# Side-chain chemistry of a minibinder against ribosomal protein bL12

A phenylalanine at the end of a target helix stands out at this site, with side chains from the binder's first and third helices gathered around it. The target is large ribosomal subunit protein bL12 from Ureaplasma parvum serovar 3, and the binder is an 84-residue, three-helix miniprotein. All structures and changes in binding described here are computed, and none is confirmed by measurement.

Target sequence: MSKLTIEQFIAAIKEMSMLELNDLVKAIETEFGVSAAAPVAAAAAPVAAEAPTEVTIKLVEAGTNKVGVIKLIREITGLGLMEAKTAAETAGSVIKEDVKTEEANEIKKKFDELGAKVQLV

Starting binder: MKRKIRRAIRRYRAELAEILARGREAAARGDREAAARRARREIVRASTRFVIQILIIAREHGQAERFMRMLERFFRRNAGMHHQ

Folding the sequences together gives this model.
Amino acid sequence: MSKLTIEQFIAAIKEMSMLELNDLVKAIETEFGVSAAAPVAAAAAPVAAEAPTEVTIKLVEAGTNKVGVIKLIREITGLGLMEAKTAAETAGSVIKEDVKTEEANEIKKKFDELGAKVQLV
Amino acid sequence: MKRKIRRAIRRYRAELAEILARGREAAARGDREAAARRARREIVRASTRFVIQILIIAREHGQAERFMRMLERFFRRNAGMHHQ
């Protein structure tokens, strides 16, 4: 009598991030005592498997420090002042595409420090 | 059982990598938003298939309830973290 439970979990999968999905896989590995990774190749493979984890940085909102956000956009993108101002004033504007997740996280942190909100897509 | 689960996980991770690669290629060639929506649908389908496959493997070895309990614990913990 667990089919209602599995259907709920399937629905929850629709809301899960890639990080949460990876955590689910690790939980399955732990529960059943398996490792899906080869020793050395697995260490390289997680990096290689994450190569498609390039993300797009979208500006959800600039916040209250629009001047700081404009300056950061110029530093990141090399855009002119007017183009950066337009990007900062446009909700949902794409700041930079195909950014490695590690770099994207650093950029997100900088926007967060300015009071801006960005989304990695 | 362990071998089947290990193989299923490897297959799932490879499938996700392919979905993301195709999504990036499609985004570069055209409508980025449409490519992202398609990739998301494909990820959801692959993840659903994966969970069902693990359930089937666990059921073959009398372990279905164990798997369902693990899922319940996982979502309870992560749902709380998601709201943080």

Each design mutates the working design, the best binder so far, and is compared with it.

## 1. I9F, V44Y and R66Y

In the starting binder, Ile9 rests against target Val25, Glu29 and Ala36, Val44 meets target Lys14, and Arg66 forms a salt bridge with target Glu31. Together, the mutations lower predicted affinity and are discarded. The variant cannot be placed reliably on the target. Crowding by the aromatic rings or loss of the salt bridge could be responsible.

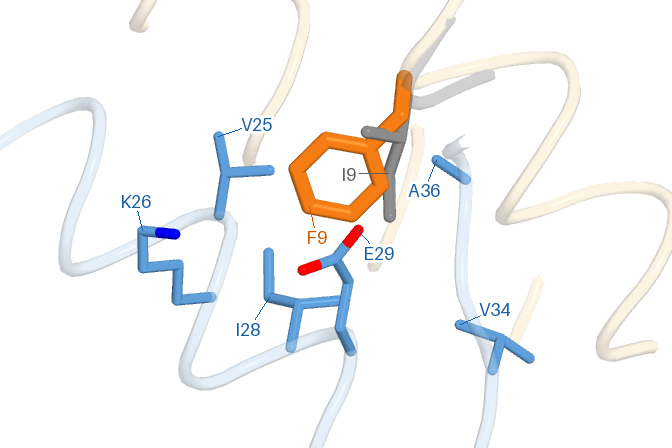
I9F, overlaid on the earlier pose near target Val25, Glu29 and Ala36, with the old side chain gray, the new one orange and target residues blue. Only one of the repeated predictions is pictured each time, with dashes for its possible hydrogen bonds; the text follows the consensus of the predictions, so the two can differ.

## 2. S47F, A58W and H82K

Binder Ser47 grazes target Ile13 and Leu21, Ala58 grazes target Phe32, and His82 has no stable partner. After these mutations, the binder is predicted to bind more loosely, so the starting design stays. No dependable binding arrangement emerges. The two small side chains may occupy spaces too shallow for rings.

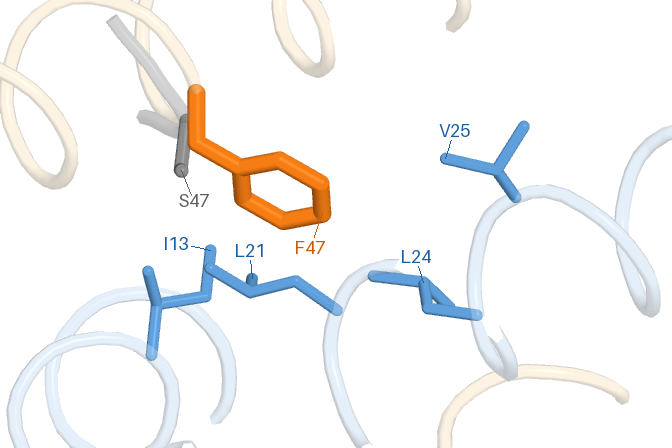
S47F, overlaid on the earlier pose near target Ile13 and Leu21.

## 3. I5V, I43V, M68L and E72Q

Binder Ile5 touches target Phe32, and Ile43 touches target Met18. On helix 3, Met68 covers target Thr5, Ile6 and Phe9, while Glu72 only brushes that Phe9. The computed call is no real difference, and the working design is unchanged.

Val5 shifts to target Val34, Val43 keeps its partner, Leu68 retains only target Phe9, and Gln72 reaches target Leu4. These positions seem to tolerate conservative replacement.

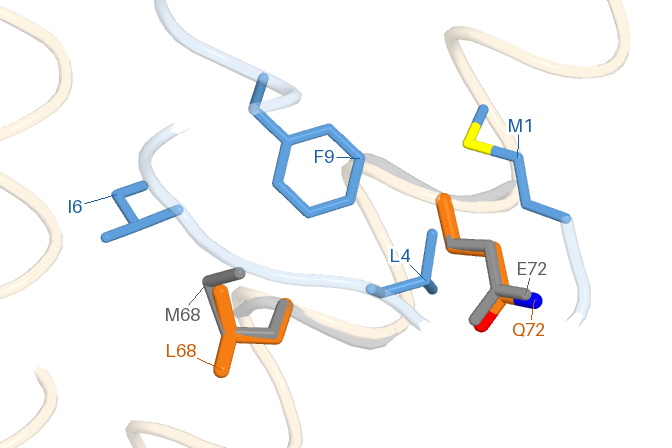
M68L and E72Q with target Leu4, Ile6 and Phe9.

## 4. T48S, Q53R and A79I

Binder Thr48 lies against target Ile10, whereas Gln53 and Ala79 make no lasting contact. The variant's predicted affinity is higher, and it becomes the working design.

Ser48 keeps its partner and Arg53 has none, but Ile79 now reaches target Phe9, Ala12 and Met16. Binder Val51 also gains target Phe9 and Ile10, although Met68 and Phe75 give up some contact. Added hydrophobic burial is a plausible explanation, but no single mutation can be credited.

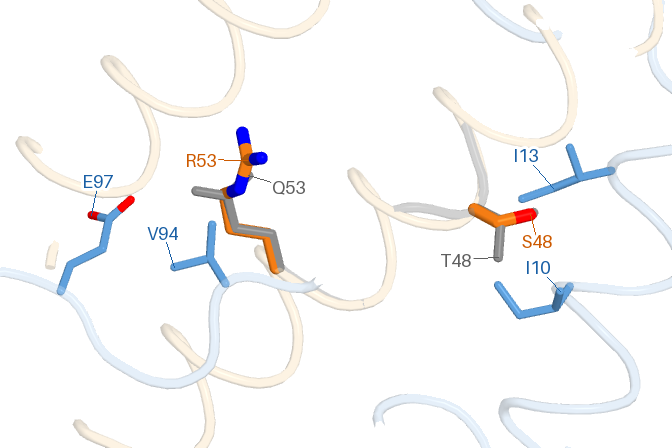
T48S and Q53R with target Ile10, Ile13, Val94 and Glu97.

## 5. I56V, L71H and F74M

Binder Ile56 has no steady partner. Leu71 touches target Phe9, and Phe74 spreads across target Phe9, Met16, Asp23 and Leu24. These mutations sharply lower predicted affinity and are dropped. The model finds no trustworthy complex. Polar histidine and flexible methionine probably cover this largely hydrophobic patch less well than the originals.

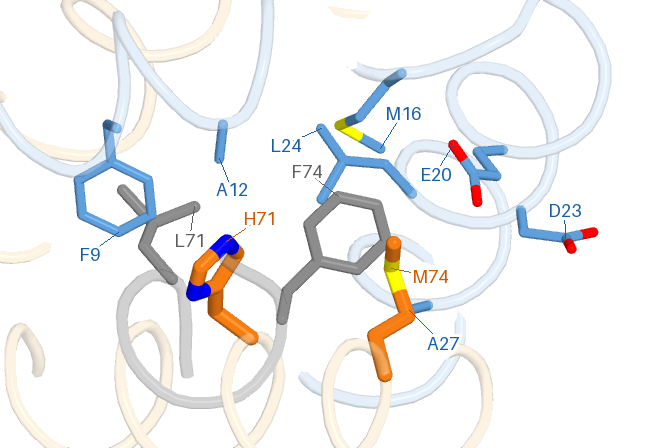
F74M and L71H with target Phe9, Met16, Asp23 and Leu24.

## 6. R11D, L20Q, E60R and Q84N

Of these binder residues, only Leu20 reaches the target, glancing off its Met18. With all four mutations, the binder is predicted to bind tighter, and they are carried forward.

Asp11 and Asn84 remain unengaged, and Gln20 stays marginal. Arg60 meets target Lys96, a pairing of like charges that hardly explains the gain. The benefit may instead lie with unchanged binder residues: Arg53 now forms a salt bridge with target Glu97, and Ile56 touches target Thr77, extending the interface across the target's C-terminal region.

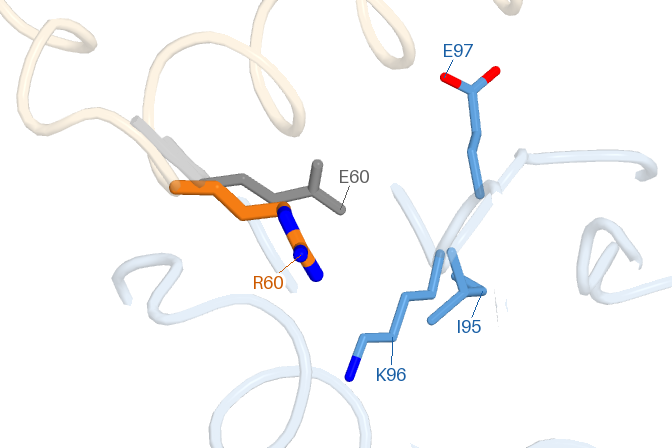
E60R with target Ile95, Lys96 and Glu97.

## 7. R7L, R40Y and F74L

Binder Arg7 now pairs with target Glu97 and Asp98, Arg40 hydrogen-bonds to the backbone of target Lys14 and Met16, and Phe74 covers the patch around target Leu24. The prediction is weaker binding, and the variant is set aside.

Leu7 loses the salt bridges, Tyr40 keeps only the bond to target Lys14, and Leu74 touches only target Leu24. Lost charge pairing and reduced hydrophobic coverage may both contribute.

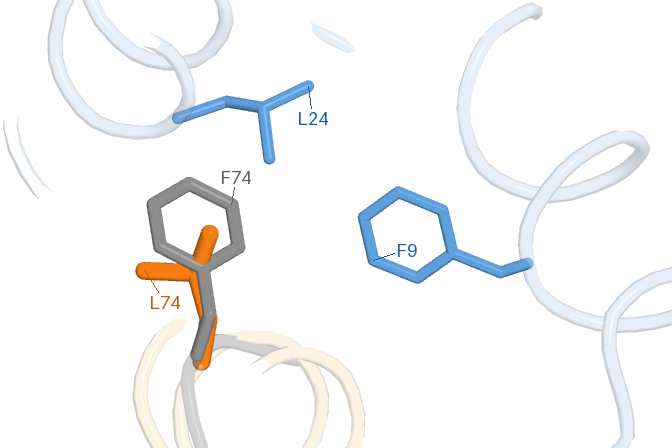
F74L with target Phe9 and Leu24.

## 8. V44G and R45E

Binder Val44 sits against target Lys14, while Arg45 has no regular partner. The variant's modelled affinity appears higher, making it the working design.

Gly44 scarcely reaches the lysine, and Glu45 stays unpaired. Binder Arg40 loses its backbone hydrogen bonds, but Leu16, Met68 and Phe75 gain target Met18, Phe9 and Ile13, respectively. Removing bulk may let the helices settle differently, which would also fit the poorer design containing V44Y.

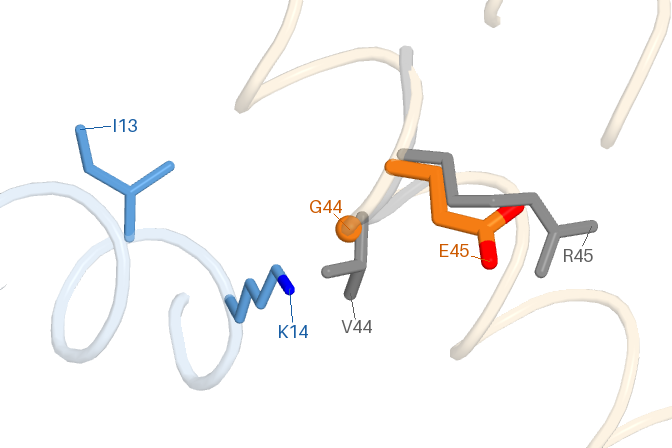
V44G and R45E with target Ile13 and Lys14.

## 9. I9L and R13E

Binder Ile9 lies over target Val25, Glu29 and Ala36, and Arg13 forms a salt bridge with the same glutamate. This pair of mutations greatly lowers predicted affinity and is not kept.

Glu13 puts a negative charge beside target Glu29, while Leu9 and binder Phe50 both lose target Val25. Turning attraction into repulsion is the likeliest cause, though the altered packing may add to it.

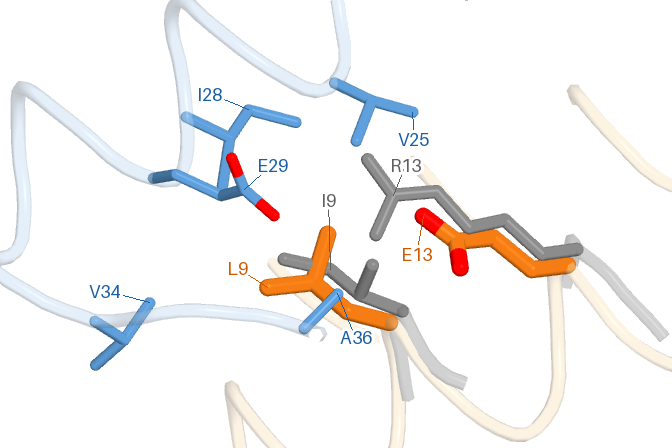
I9L and R13E with target Val25, Glu29 and Ala36.

## 10. Q20L, L55K and N78R

Binder Gln20 now touches target Met18, Leu55 spans target Ile6, Leu79 and Glu83, and Asn78 skims target Glu20. After the mutations, the binder is expected to bind far more loosely, and the working design stands.

Leu20 makes only faint contact, and Lys55 retains just target Ile6. Arg78 gains a salt bridge with target Glu20, but this apparently cannot offset the losses, perhaps chiefly from placing a charge between hydrophobic side chains.

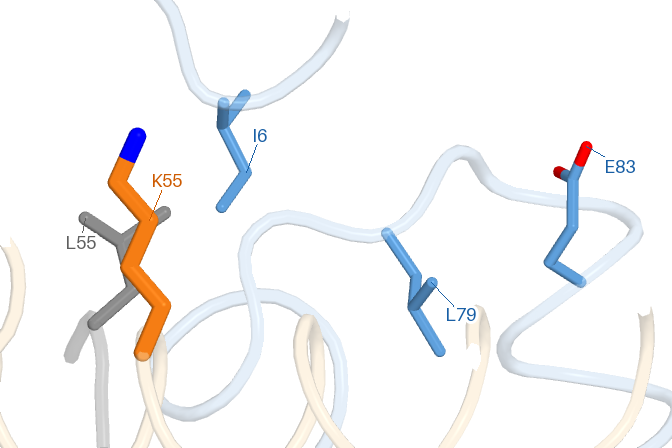
L55K with target Ile6, Leu79 and Glu83.

## 11. L16V, R59T and Q63M

Binder Leu16 meets target Met18. Arg59 lies along target Gly78 and Leu79, hydrogen-bonding to the glycine backbone, and Gln63 just reaches target Phe32. The computed call is better, and all three mutations are adopted.

Val16 and Thr59 preserve their packing, though the hydrogen bond disappears. Met63 settles against target Phe32, replacing binder Arg66 there, and Ile54 gains target Ile28 and Phe32. A more hydrophobic enclosure of the ring probably helps.

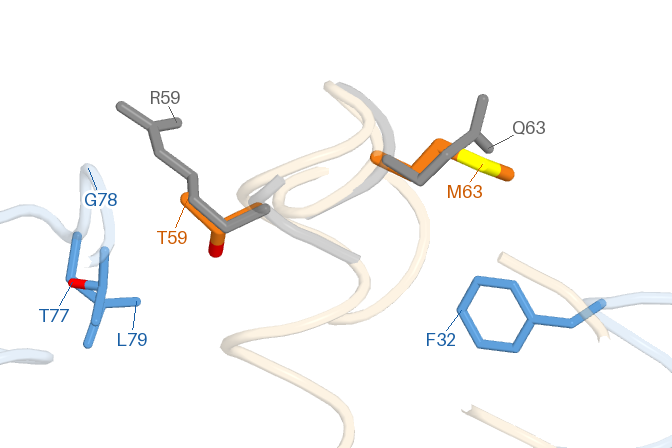
R59T and Q63M with target Phe32, Gly78 and Leu79.

## 12. R49L and V51E

Binder Arg49 runs along target Ala91 and Gly92, and Val51 nestles against target Ile10 and Ile13. The variant's predicted affinity is much lower than that of the working design, which is retained.

Leu49 shifts to target Thr90 and Gly92. Glu51 lies among target Ile6, Phe9 and Ile13, where a carboxylate would shed water without finding a countercharge, a likely source of the penalty. Binder Ile54 also loses target Ile28 and Phe32.

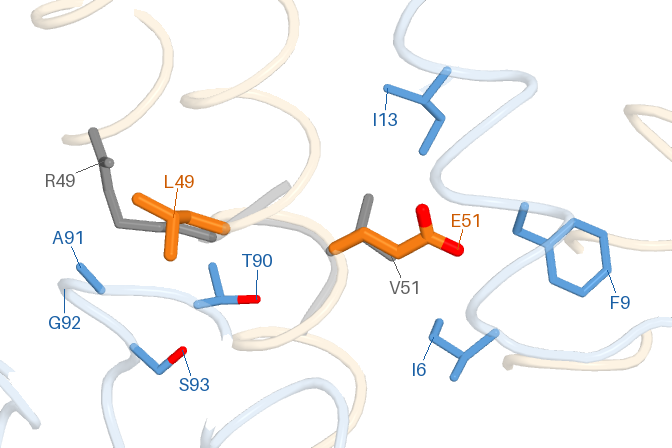
V51E and R49L with target Ile6, Phe9, Ile13 and Gly92.

## 13. R13E, L71Y and F74W

Binder Arg13 pairs with target Glu29, Leu71 contacts target Phe9, and Phe74 covers target Met16, Asp23 and Leu24. The combination markedly lowers predicted affinity and is rejected.

No reliable complex is obtained. The larger rings may fit poorly, but R13E also features in design 9 and could account for much of the loss.

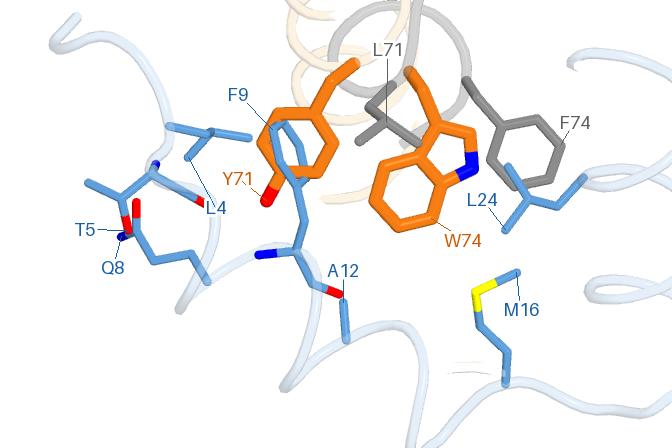
F74W and L71Y, overlaid on the earlier pose near target Phe9, Met16 and Leu24.

## 14. M70F, E72Q and N78E

Binder Met70 rests on target Ala27, Ile28 and Glu31. Glu72 brushes target Lys3 and Phe9, and Asn78 brushes target Glu20. After these mutations, the binder is predicted to bind much as before, so they are not carried forward.

Phe70 adds target Leu24, and Gln72 hydrogen-bonds to the backbone of target Ser2 and Leu4. However, Glu78 approaches negatively charged target Asp23, and binder Ile54 loses target Ile28. Gains and losses may cancel.

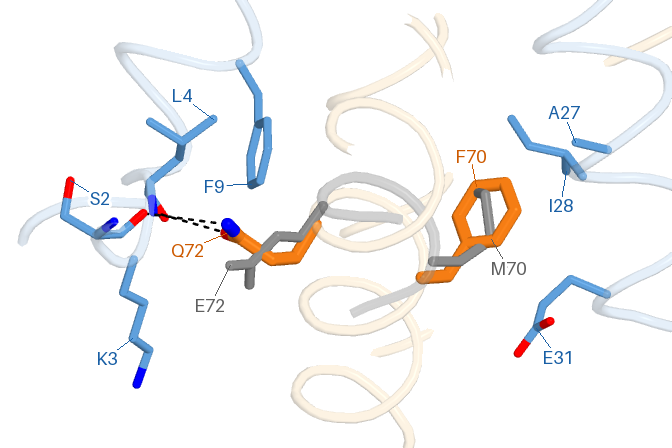
M70F and E72Q with target Ser2, Leu4, Ala27 and Ile28.

## 15. R49Q, F50I, L55Y and R60K

Binder Arg49 touches target Ala91 and Gly92, Phe50 covers target Val25 and Ile28, Leu55 links target Ile6 with Leu79 and Glu83, and Arg60 neighbors target Lys96. The prediction is far weaker binding, and the variant is discarded.

Gln49, Ile50 and Lys60 all disengage, Tyr55 keeps only target Ile6, and binder Arg7 loses its salt bridges. Shape probably matters here, since neither lysine nor tyrosine reproduces the contacts of binder Leu55.

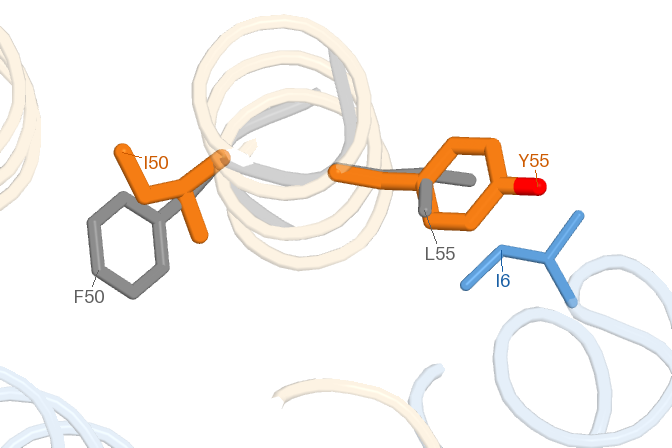
L55Y and F50I with target Ile6.

## 16. R13D, R49N and F75R

Binder Arg13 pairs with target Glu29, Arg49 follows target Ala91 and Gly92, and Phe75 lies against target Phe9 and Ala12. The variant's modelled affinity is much lower, leaving the working design in place.

Asp13 loses the salt bridge, Asn49 hydrogen-bonds to the backbone of target Ala91, and Arg75 brings charge onto the nonpolar surface that Phe75 covered. The first and last changes seem the likelier liabilities.

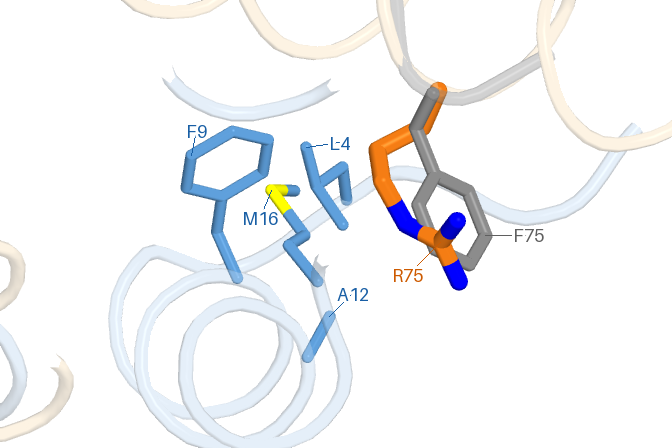
F75R with target Phe9, Ala12 and Met16.

## What the target asks of a binder

Design 11 is the best overall. It accumulates the mutations of designs 4, 6, 8 and 11, has a confidently modelled interface, and is predicted to bind far better than the starting binder.

Final binder: MKRKIRRAIRDYRAEVAEIQARGREAAARGDREAAARRARREIGEASSRFVIRILIIATRHGMAERFMRMLERFFRRNIGMHHN

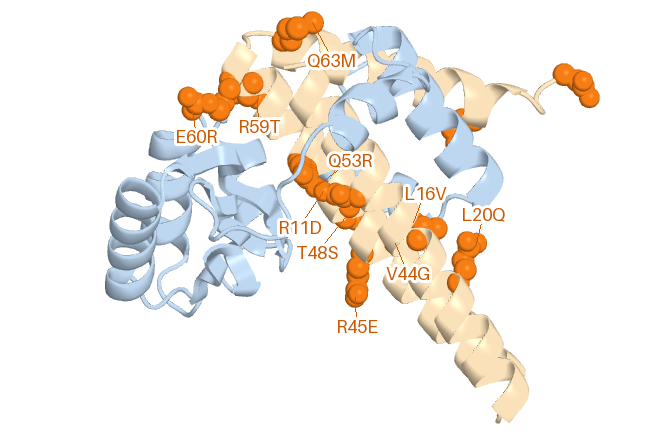
The final complex, with the target pale blue, the binder pale orange and side chains that differ from the start as orange spheres.

The predictions favor a closely fitted hydrophobic center. Binder Val51 and Leu55 cover target Ile10, Ile13, Ile6 and Leu79, while Leu71, Phe74 and Phe75 cover the patch formed by target Phe9, Met16 and Leu24. Binder Ile9 and Phe50 meet target Val25, and Ile54, Met63 and Phe67 surround target Phe32.

Around this center, the predictions favor arginines facing acids: binder Arg13 with target Glu29, Arg66 and Arg73 with target Glu31, and Arg7 and Arg53 with target Glu97. They also support keeping binder Arg49, since every design replacing it fares much worse.

They argue against acids at binder position 13, charges at 51, 55 or 75, bulky rings at 44, 47 or 58, and replacement of Leu71 or Phe74. Because mutations always come in groups, each of these preferences remains an inference.